Q: The target is a DUF3786 domain-containing protein from Anaerolineae.

Target sequence: MSDIRRDWKPSRGQTSADQLAGRVEELRSTLRVRDPELVAARSGSSWLRLGPDRGELHLPLWGNICIFSFPELMGYTNHDDRLSDFQQALLLYYLLTADGAPLTDHWISFADLPDGRTYNAAFQGYSGDEIVKTFGLNLNGFKSACDKAGGIPVEWGSASFVFQALPRLPLMVTYWLGDEDFPSACKIMFDESASHYLPIDACAILGGMVAKKIIHS

Starting minibinder: MKSREEIREELRRYLELMARIMFLRFAFRIDDAKDKNSPEGRRIERMYEEFLEVYDAMMSLLDE

In silico complex, binder last:
């Protein structure tokens, strides 16, 4: 049986929006046949039973609660607004992939994730390097932006912040302040368990999202 | 030493991974634009279409 998360390929002849909508429905169909209580336990989400064979899965995305009905698997914000198809695809990938592996507290680079090595140069270019372009030698600006974006400071490098993208998928953004002779550097790092929760393509997306959050804070 | 066929299969897997990543990146950019029918949304859609044309051409060459 093919892995719906890794075997899917985009195709020509449809808009990206139509392909994404179709992809979301494929992910729903796959998730619908699973036990939602186990899905919640493995992903660090909450299951709220509302009746026989129905209920809600609750999980935060960047700290904002998202709610998926069951068995419909339609995604909403905590204010009953429909999630975008992109947000639903990302969260459904997470719910399908999650296997319950414990966090290791060992931080690794994107290059060290399974399948990450060959895409790492591109990933670094639109993530850590864009953060450096924005802040340069302004370490206090970086710290302020991370705080506003919801990062929690930790002791690493010149400054480091952990962002809880999903319940079991934290990202650590670390800044090394440069000087007149050496440029600053920034990396987005993952817990060693990250591949238990998302495939590499979605991990790359989370890295871009956190960089954008920091830059636009 | 890797055979020609092993090298070809590795490149195929790499290109397929790139296609999946690029699809999600374009989808994110369109979602971030909020209006897929805006000039920015349409430009992103054209870039996606152009990427897929190049991808298909490269996959065809691997099959030759």
């Amino acid at each position: 049986m093919s892995d719906i998360r890794r075997d899917w390929k985009p195709s020509r002849g449809q808009t990206s929006a139509d392909q994404l909508a179709g992809r979301v429905e494929e992910l729903r169909s796959t998730l619908r046949v699973r036990d939602p209580e186990l899905v919640a336990a493995r992903s660090g989400s909450s299951w709220l039973r509302l009746g026989p064979d129905r209920g809600e899965l609750h999980l935060p995305l960047w700290g904002n609660i998202c709610i998926f009905s069951f068995p419909e698997l339609m995604g909403y914000t905590n204010h009953d607004d429909r999630l975008s198809d992109f947000q639903q695809a990302l969260l459904l990938y997470y719910l399908l992939t999650a296997d319950g592996a414990p966090l290791t507290d060992h931080w690794i680079s994107f290059a060290d994730l399974p399948d990450g090595r060959t895409y790492n140069a591109a990933f670094q270019g639109y993530s850590g390097d864009e953060i450096v372009k924005t802040f340069g030698l302004n370490l206090n600006g970086f710290k302020s932006a991370c705080d506003k974006a919801g990062g929690i400071p930790v002791e690493w490098g010149s400054a480091s912040f952990v962002f809880q993208a999903l319940p079991r998928l934290p990202l650590m953004v670390t800044y090394w302040l440069g000087d007149e002779d050496f440029p600053s550097a920034c990396k987005i790092m993952f817990d060693e368990s990250a591949s238990h929760y998302l495939p590499i393509d979605a991990c790359a997306i989370l890295g871009g999202m956190v960089a954008k959050k920091i830059i636009h804070s | 030493m890797k055979s020609r066929e092993e090298i070809r299969e590795e490149l195929r897997r790499y290109l397929e991974l790139m296609a999946r990543i690029m699809f999600l990146r374009f989808a994110f950019r369109i979602d971030d634009a909020k209006d897929k029918n805006s000039p920015e949304g349409r430009r992103i859609e054209r870039m996606y279409e152009e990427f897929l044309e190049v991808y298909d051409a490269m996959m065809s060459l691997l099959d030759e």

A: All structures and effects here come from comparing computed predictions, not from measurement.

Q: True or false: p.Leu52Glu would cost the binder some predicted binding.

A: True. Leu52, in the binder's second helix, rests against target Pro10 and Arg12. Glutamate keeps Pro10 and hydrogen-bonds to target Gln19 but loses Arg12, as does neighbouring binder Glu53. This spot probably prefers a nonpolar side chain. The starting design remains the current lead.

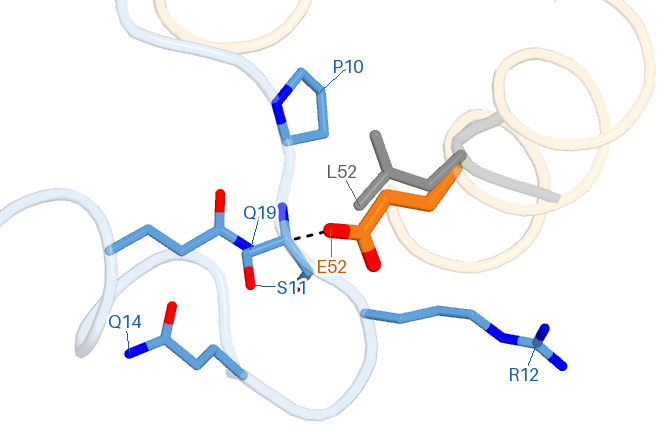
p.Leu52Glu near target Pro10, Arg12 and Gln19, with the old side chain gray, the new orange and target residues blue. These views use one predicted model apiece and draw its polar contacts as dashes; only those that persist from model to model count as bonds in the text.

Q: Does predicted binding survive p.Met18Phe intact?

A: Yes, essentially unchanged. Either side chain leans from the binder's first helix onto target Tyr119, so an aromatic ring seems to add little. The current lead stays.

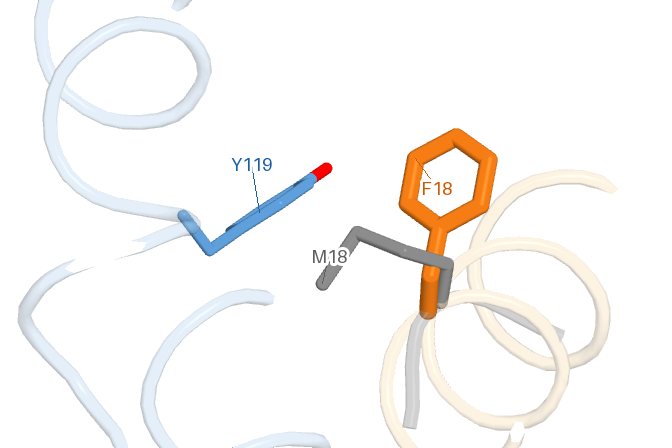
p.Met18Phe beside target Tyr119.

Q: How would you characterise the impact of p.Met18Gln/p.Leu52Ala on the bound state?

A: It is predicted to be destabilised, and the mutant is dropped. Binder Gln18 still meets target Tyr119, while binder Ala52 hardly reaches target Pro10 and Arg12. Lost packing is a plausible cause, though neither edit is isolated.

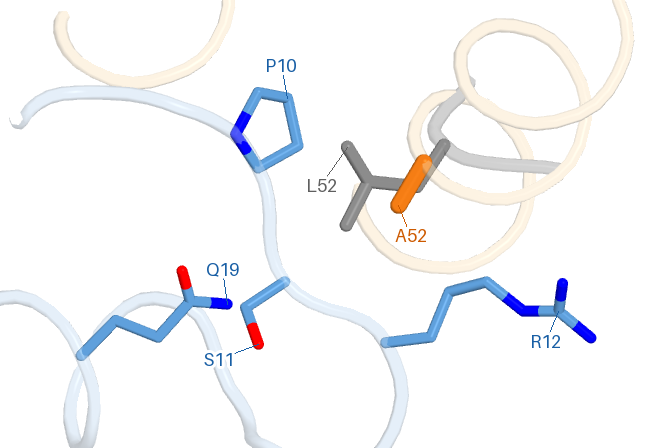
p.Leu52Ala near target Pro10 and Arg12.

Q: True or false: p.Glu16Lys would reduce predicted binding.

A: True, so glutamate stays. Glu16, in the binder's first helix, lies against target Lys9, whereas lysine finds no lasting partner. Repulsion between the positive charges is the likely reason.

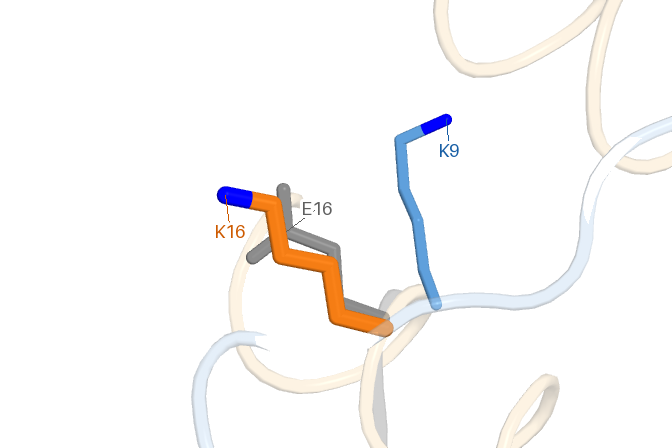
p.Glu16Lys beside target Lys9.

Q: Does modelled binding survive p.Tyr48Phe?

A: Yes, at about the same level, leaving the current lead in place. Removing the hydroxyl from this second-helix binder residue costs a hydrogen bond to target Gln19. The ring keeps target Ser16 and adds Pro10 and Thr15, which may compensate.

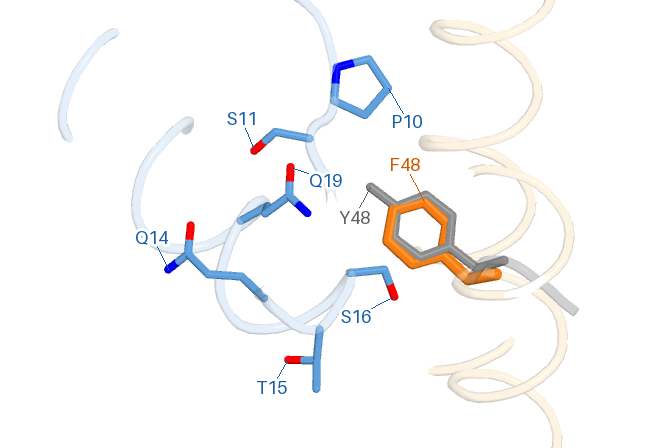
p.Tyr48Phe among target Pro10, Thr15, Ser16 and Gln19.

Q: What impact does p.Met22Leu have on the bound state?

A: It is predicted to be practically unaltered. Binder Met22 only grazes target Tyr119 and leucine makes no consistent contact, so little seems at stake. The edit is not kept.

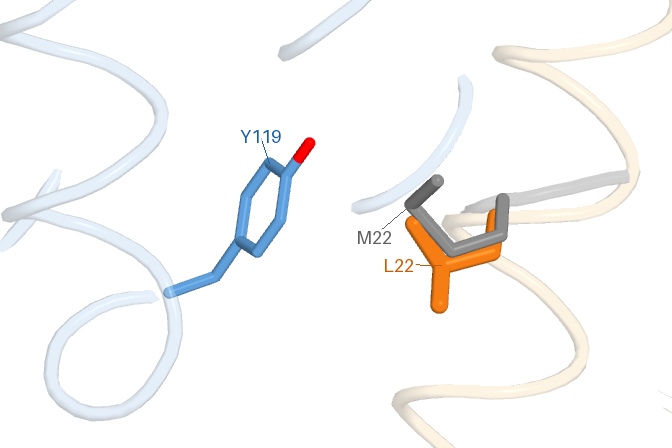
p.Met22Leu near target Tyr119.

Q: True or false: p.Lys36Arg would cost some predicted binding.

A: False; binding is retained in the model. In the binder's loop, arginine settles against target Ala17, which lysine merely brushes. This charge-preserving swap brings no clear gain and is set aside.

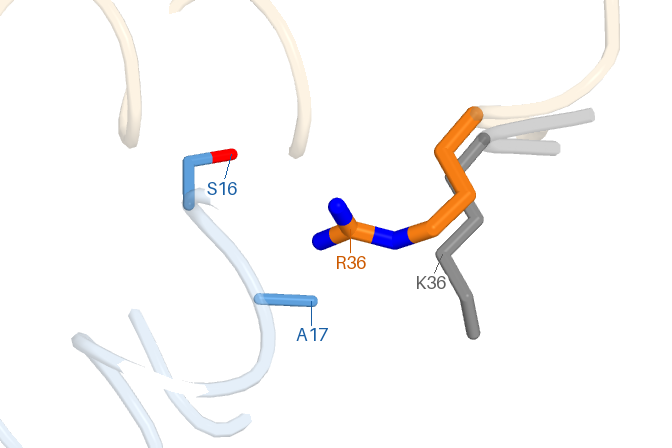
p.Lys36Arg near target Ser16 and Ala17.

Q: Is binding expected to survive p.Ala27Arg?

A: Yes, much as before, so the current lead stands. Ala27, in the binder's first helix, scarcely meets target Leu20 and Phe86. Arginine reaches target Ser16, Ala17 and Leu20, hydrogen-bonding to Ser16. Binder Tyr48 meanwhile loses its bond to target Gln19, perhaps offsetting this.

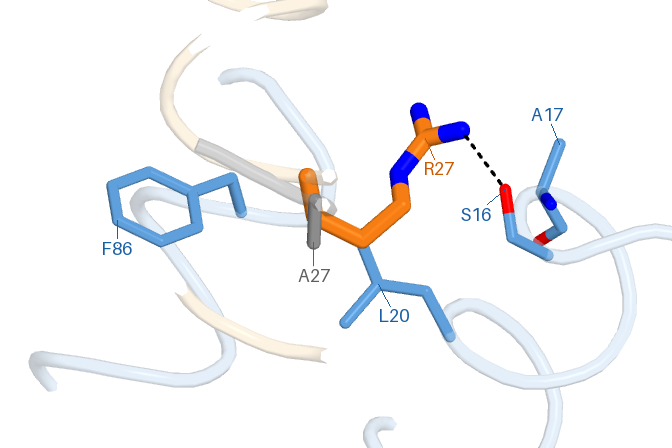
p.Ala27Arg among target Ser16, Ala17, Leu20 and Phe86.

Q: How does p.Arg20Asn/p.Tyr48Asn affect the bound state?

A: The model has it destabilised, and the mutant is discarded. Binder Arg20 hydrogen-bonds to the backbone of target Arg6, lies against Trp8 and forms a salt bridge with Asp201. Asparagine bonds to the target's Arg5 backbone instead and cannot supply the charge. Binder Asn48 gives up the ring and bonds to target Ser16 rather than Gln19. Either edit could be responsible.

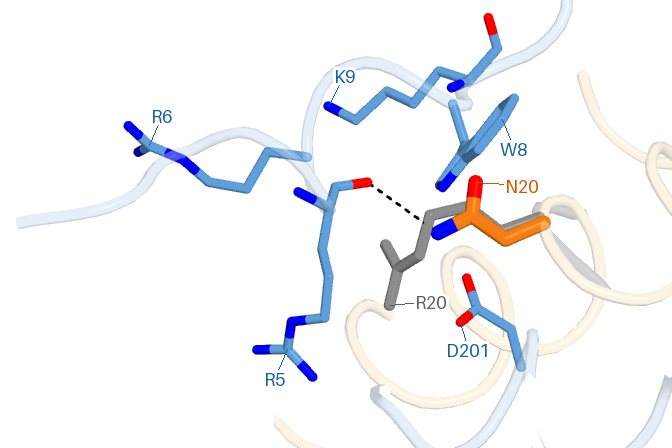
p.Arg20Asn near target Arg5, Arg6, Trp8 and Asp201.

Q: True or false: p.Ala19Leu would lower predicted binding.

A: False; it holds about level. Both residues touch target Pro10 from the binder's first helix. With leucine, binder Leu52 loses Pro10 and binder Arg20 loses target Trp8, so the bulk may just displace other contacts. Alanine stays.

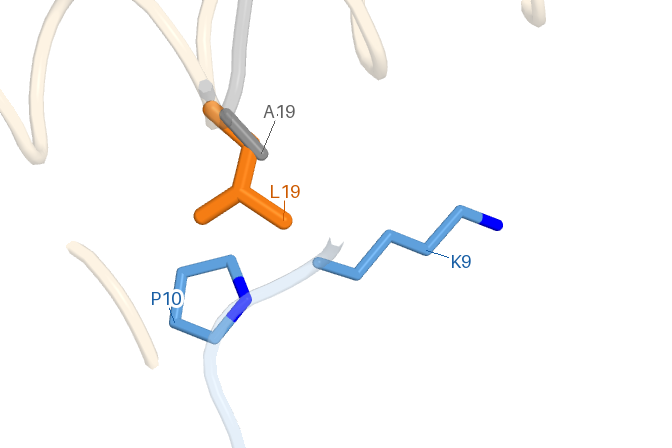
p.Ala19Leu beside target Lys9 and Pro10.

Q: Does predicted binding come through p.Ile21Ala/p.Arg25His intact?

A: Yes, with no real change, so the current lead remains. In the first helix, binder Ala21 keeps target Tyr119 but loses Asp201, and binder His25 keeps target Tyr126 but loses Ile205. Binder Leu17 and Leu24 gain contacts that may make up the difference.

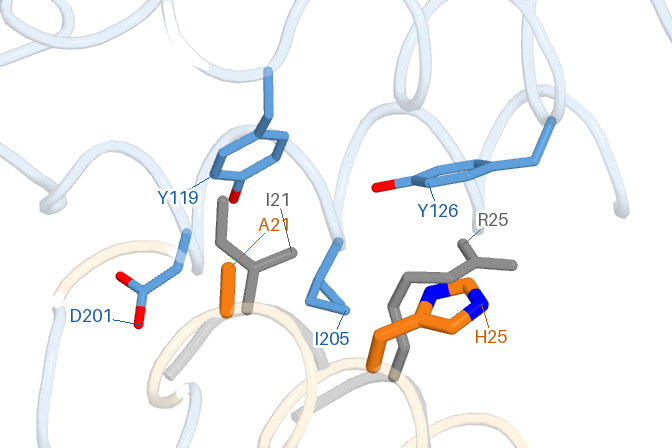
p.Ile21Ala/p.Arg25His near target Tyr119, Tyr126, Asp201 and Ile205.

Q: How would you characterise the bound state after p.Leu24Phe?

A: It is predicted to be stabilised, and this mutant becomes the current lead. Leu24, in the binder's first helix, touches target Asp201 and Ile205. Phenylalanine keeps both and extends to target Phe86, Ala89, Leu90, Tyr93 and Ala202. The ring apparently fills a largely hydrophobic pocket between helices that leucine leaves partly empty.

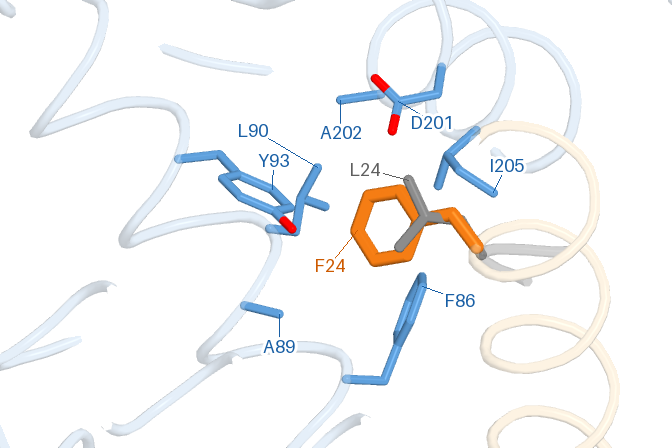
p.Leu24Phe among target Phe86, Ala89, Leu90, Tyr93, Asp201, Ala202 and Ile205.

Q: True or false: p.Arg20Tyr would cost the current lead some predicted binding.

A: True, so arginine stays. Here binder Arg20 contacts target Arg6 and Trp8, without the earlier salt bridge. Tyrosine trades the Arg6 backbone bond for bonds to the target's Arg5 and Trp8 backbone, and takes up target Pro10, which binder Ala19 loses. These contacts do not clearly explain the decline.

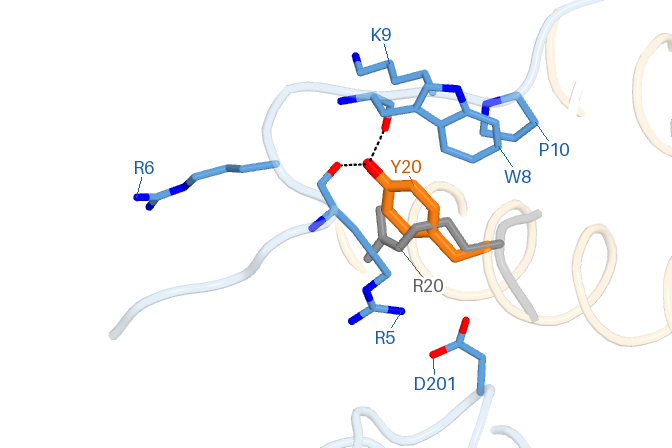
p.Arg20Tyr near target Arg5, Arg6, Trp8 and Pro10.

Q: Does computed binding survive p.Glu53Asp?

A: Yes, about intact. Either acid forms a salt bridge from the binder's second helix to target Arg12, suggesting that the shorter reach suffices. The current lead is unchanged.

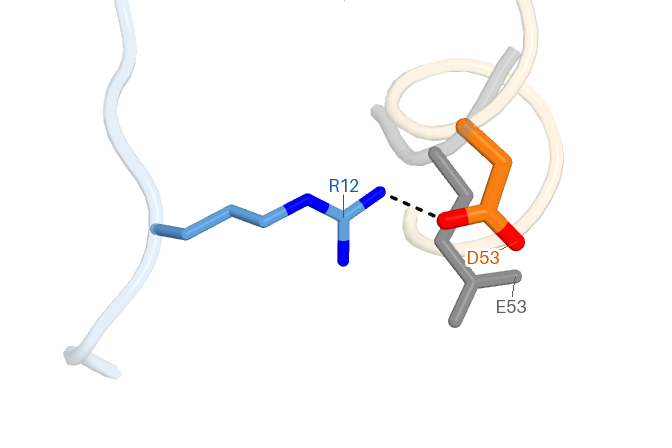
p.Glu53Asp beside target Arg12.

Q: What does p.Leu52Asp do to the bound state?

A: It is destabilised in the prediction, so the edit is dropped. Aspartate loses leucine's hold on target Pro10 and Arg12, and binder Glu16, Ala19 and Arg20 also shed contacts along that target loop. As with glutamate, an acid seems a poor substitute for nonpolar packing, even near an arginine.

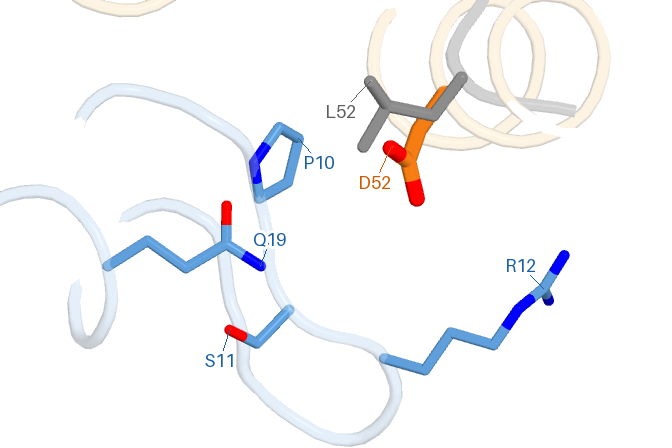
p.Leu52Asp near target Pro10 and Arg12.

Q: True or false: p.Glu45Tyr would weaken predicted binding.

A: True, and the current lead stands. Glu45, in the binder's second helix, hydrogen-bonds to both the side chain and backbone of target Ser16. Tyrosine only skims target Thr15 and Ser16, so the lost bonds are the probable cause.

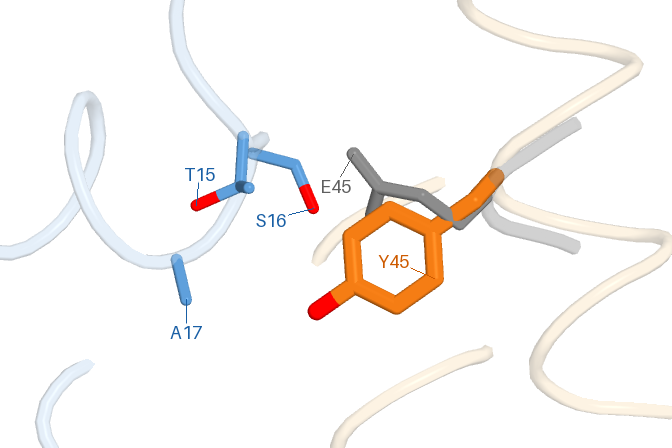
p.Glu45Tyr near target Thr15 and Ser16.

Q: Does modelled binding survive p.Arg25Gln/p.Leu52Met intact?

A: Yes, and it improves, making this mutant the current lead. Binder Gln25 keeps arginine's contact with target Tyr126 and adds a hydrogen bond to it. Binder Met52, flexible and nonpolar, spans target Pro10, Ser11 and Arg12, while binder Tyr48 gains a bond to the Ser11 backbone. Either edit, or both, could account for the gain.

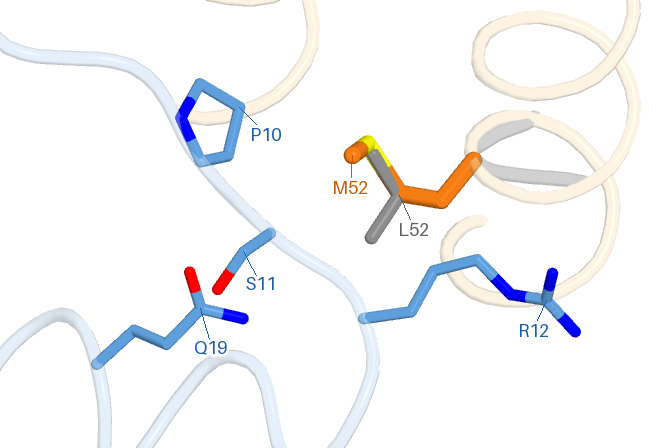
p.Leu52Met beside target Pro10, Ser11 and Arg12.

Q: Which design is best overall?

A: The one carrying p.Leu24Phe/p.Arg25Gln/p.Leu52Met. It is predicted to bind far better than the starting design, with a confidently modelled interface.

Final sequence: MKSREEIREELRRYLELMARIMFFQFAFRIDDAKDKNSPEGRRIERMYEEFMEVYDAMMSLLDE

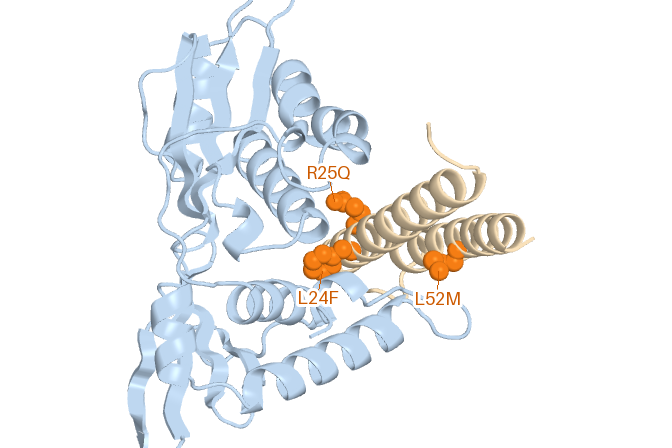
The final complex, with the target pale blue, the binder pale orange and the changed side chains as orange spheres.

Q: What does this target want from a binder?

A: The predictions favor an aromatic ring at binder position 24, in the pocket lined by target Phe86, Leu90, Tyr93 and Ile205. They favor a sizeable nonpolar residue at binder position 52, against the target's Pro10 to Arg12 loop. Methionine there does well together with binder Gln25, which bonds to target Tyr126.

They also favor keeping binder Glu16 opposite target Lys9, binder Arg20 along target Arg6 and Trp8, and binder Glu45 bonded to target Ser16. Binder position 48 accepts either tyrosine or phenylalanine, and 53 either acid. Binder Phe23, Phe28, Asp31, Asp32 and Asp56 also contact the target, but their importance is untested.

The predictions argue against acids at binder position 52, lysine at 16 and tyrosine at 20 or 45. Extra bulk at binder position 18, 19 or 27 brings no clear predicted benefit.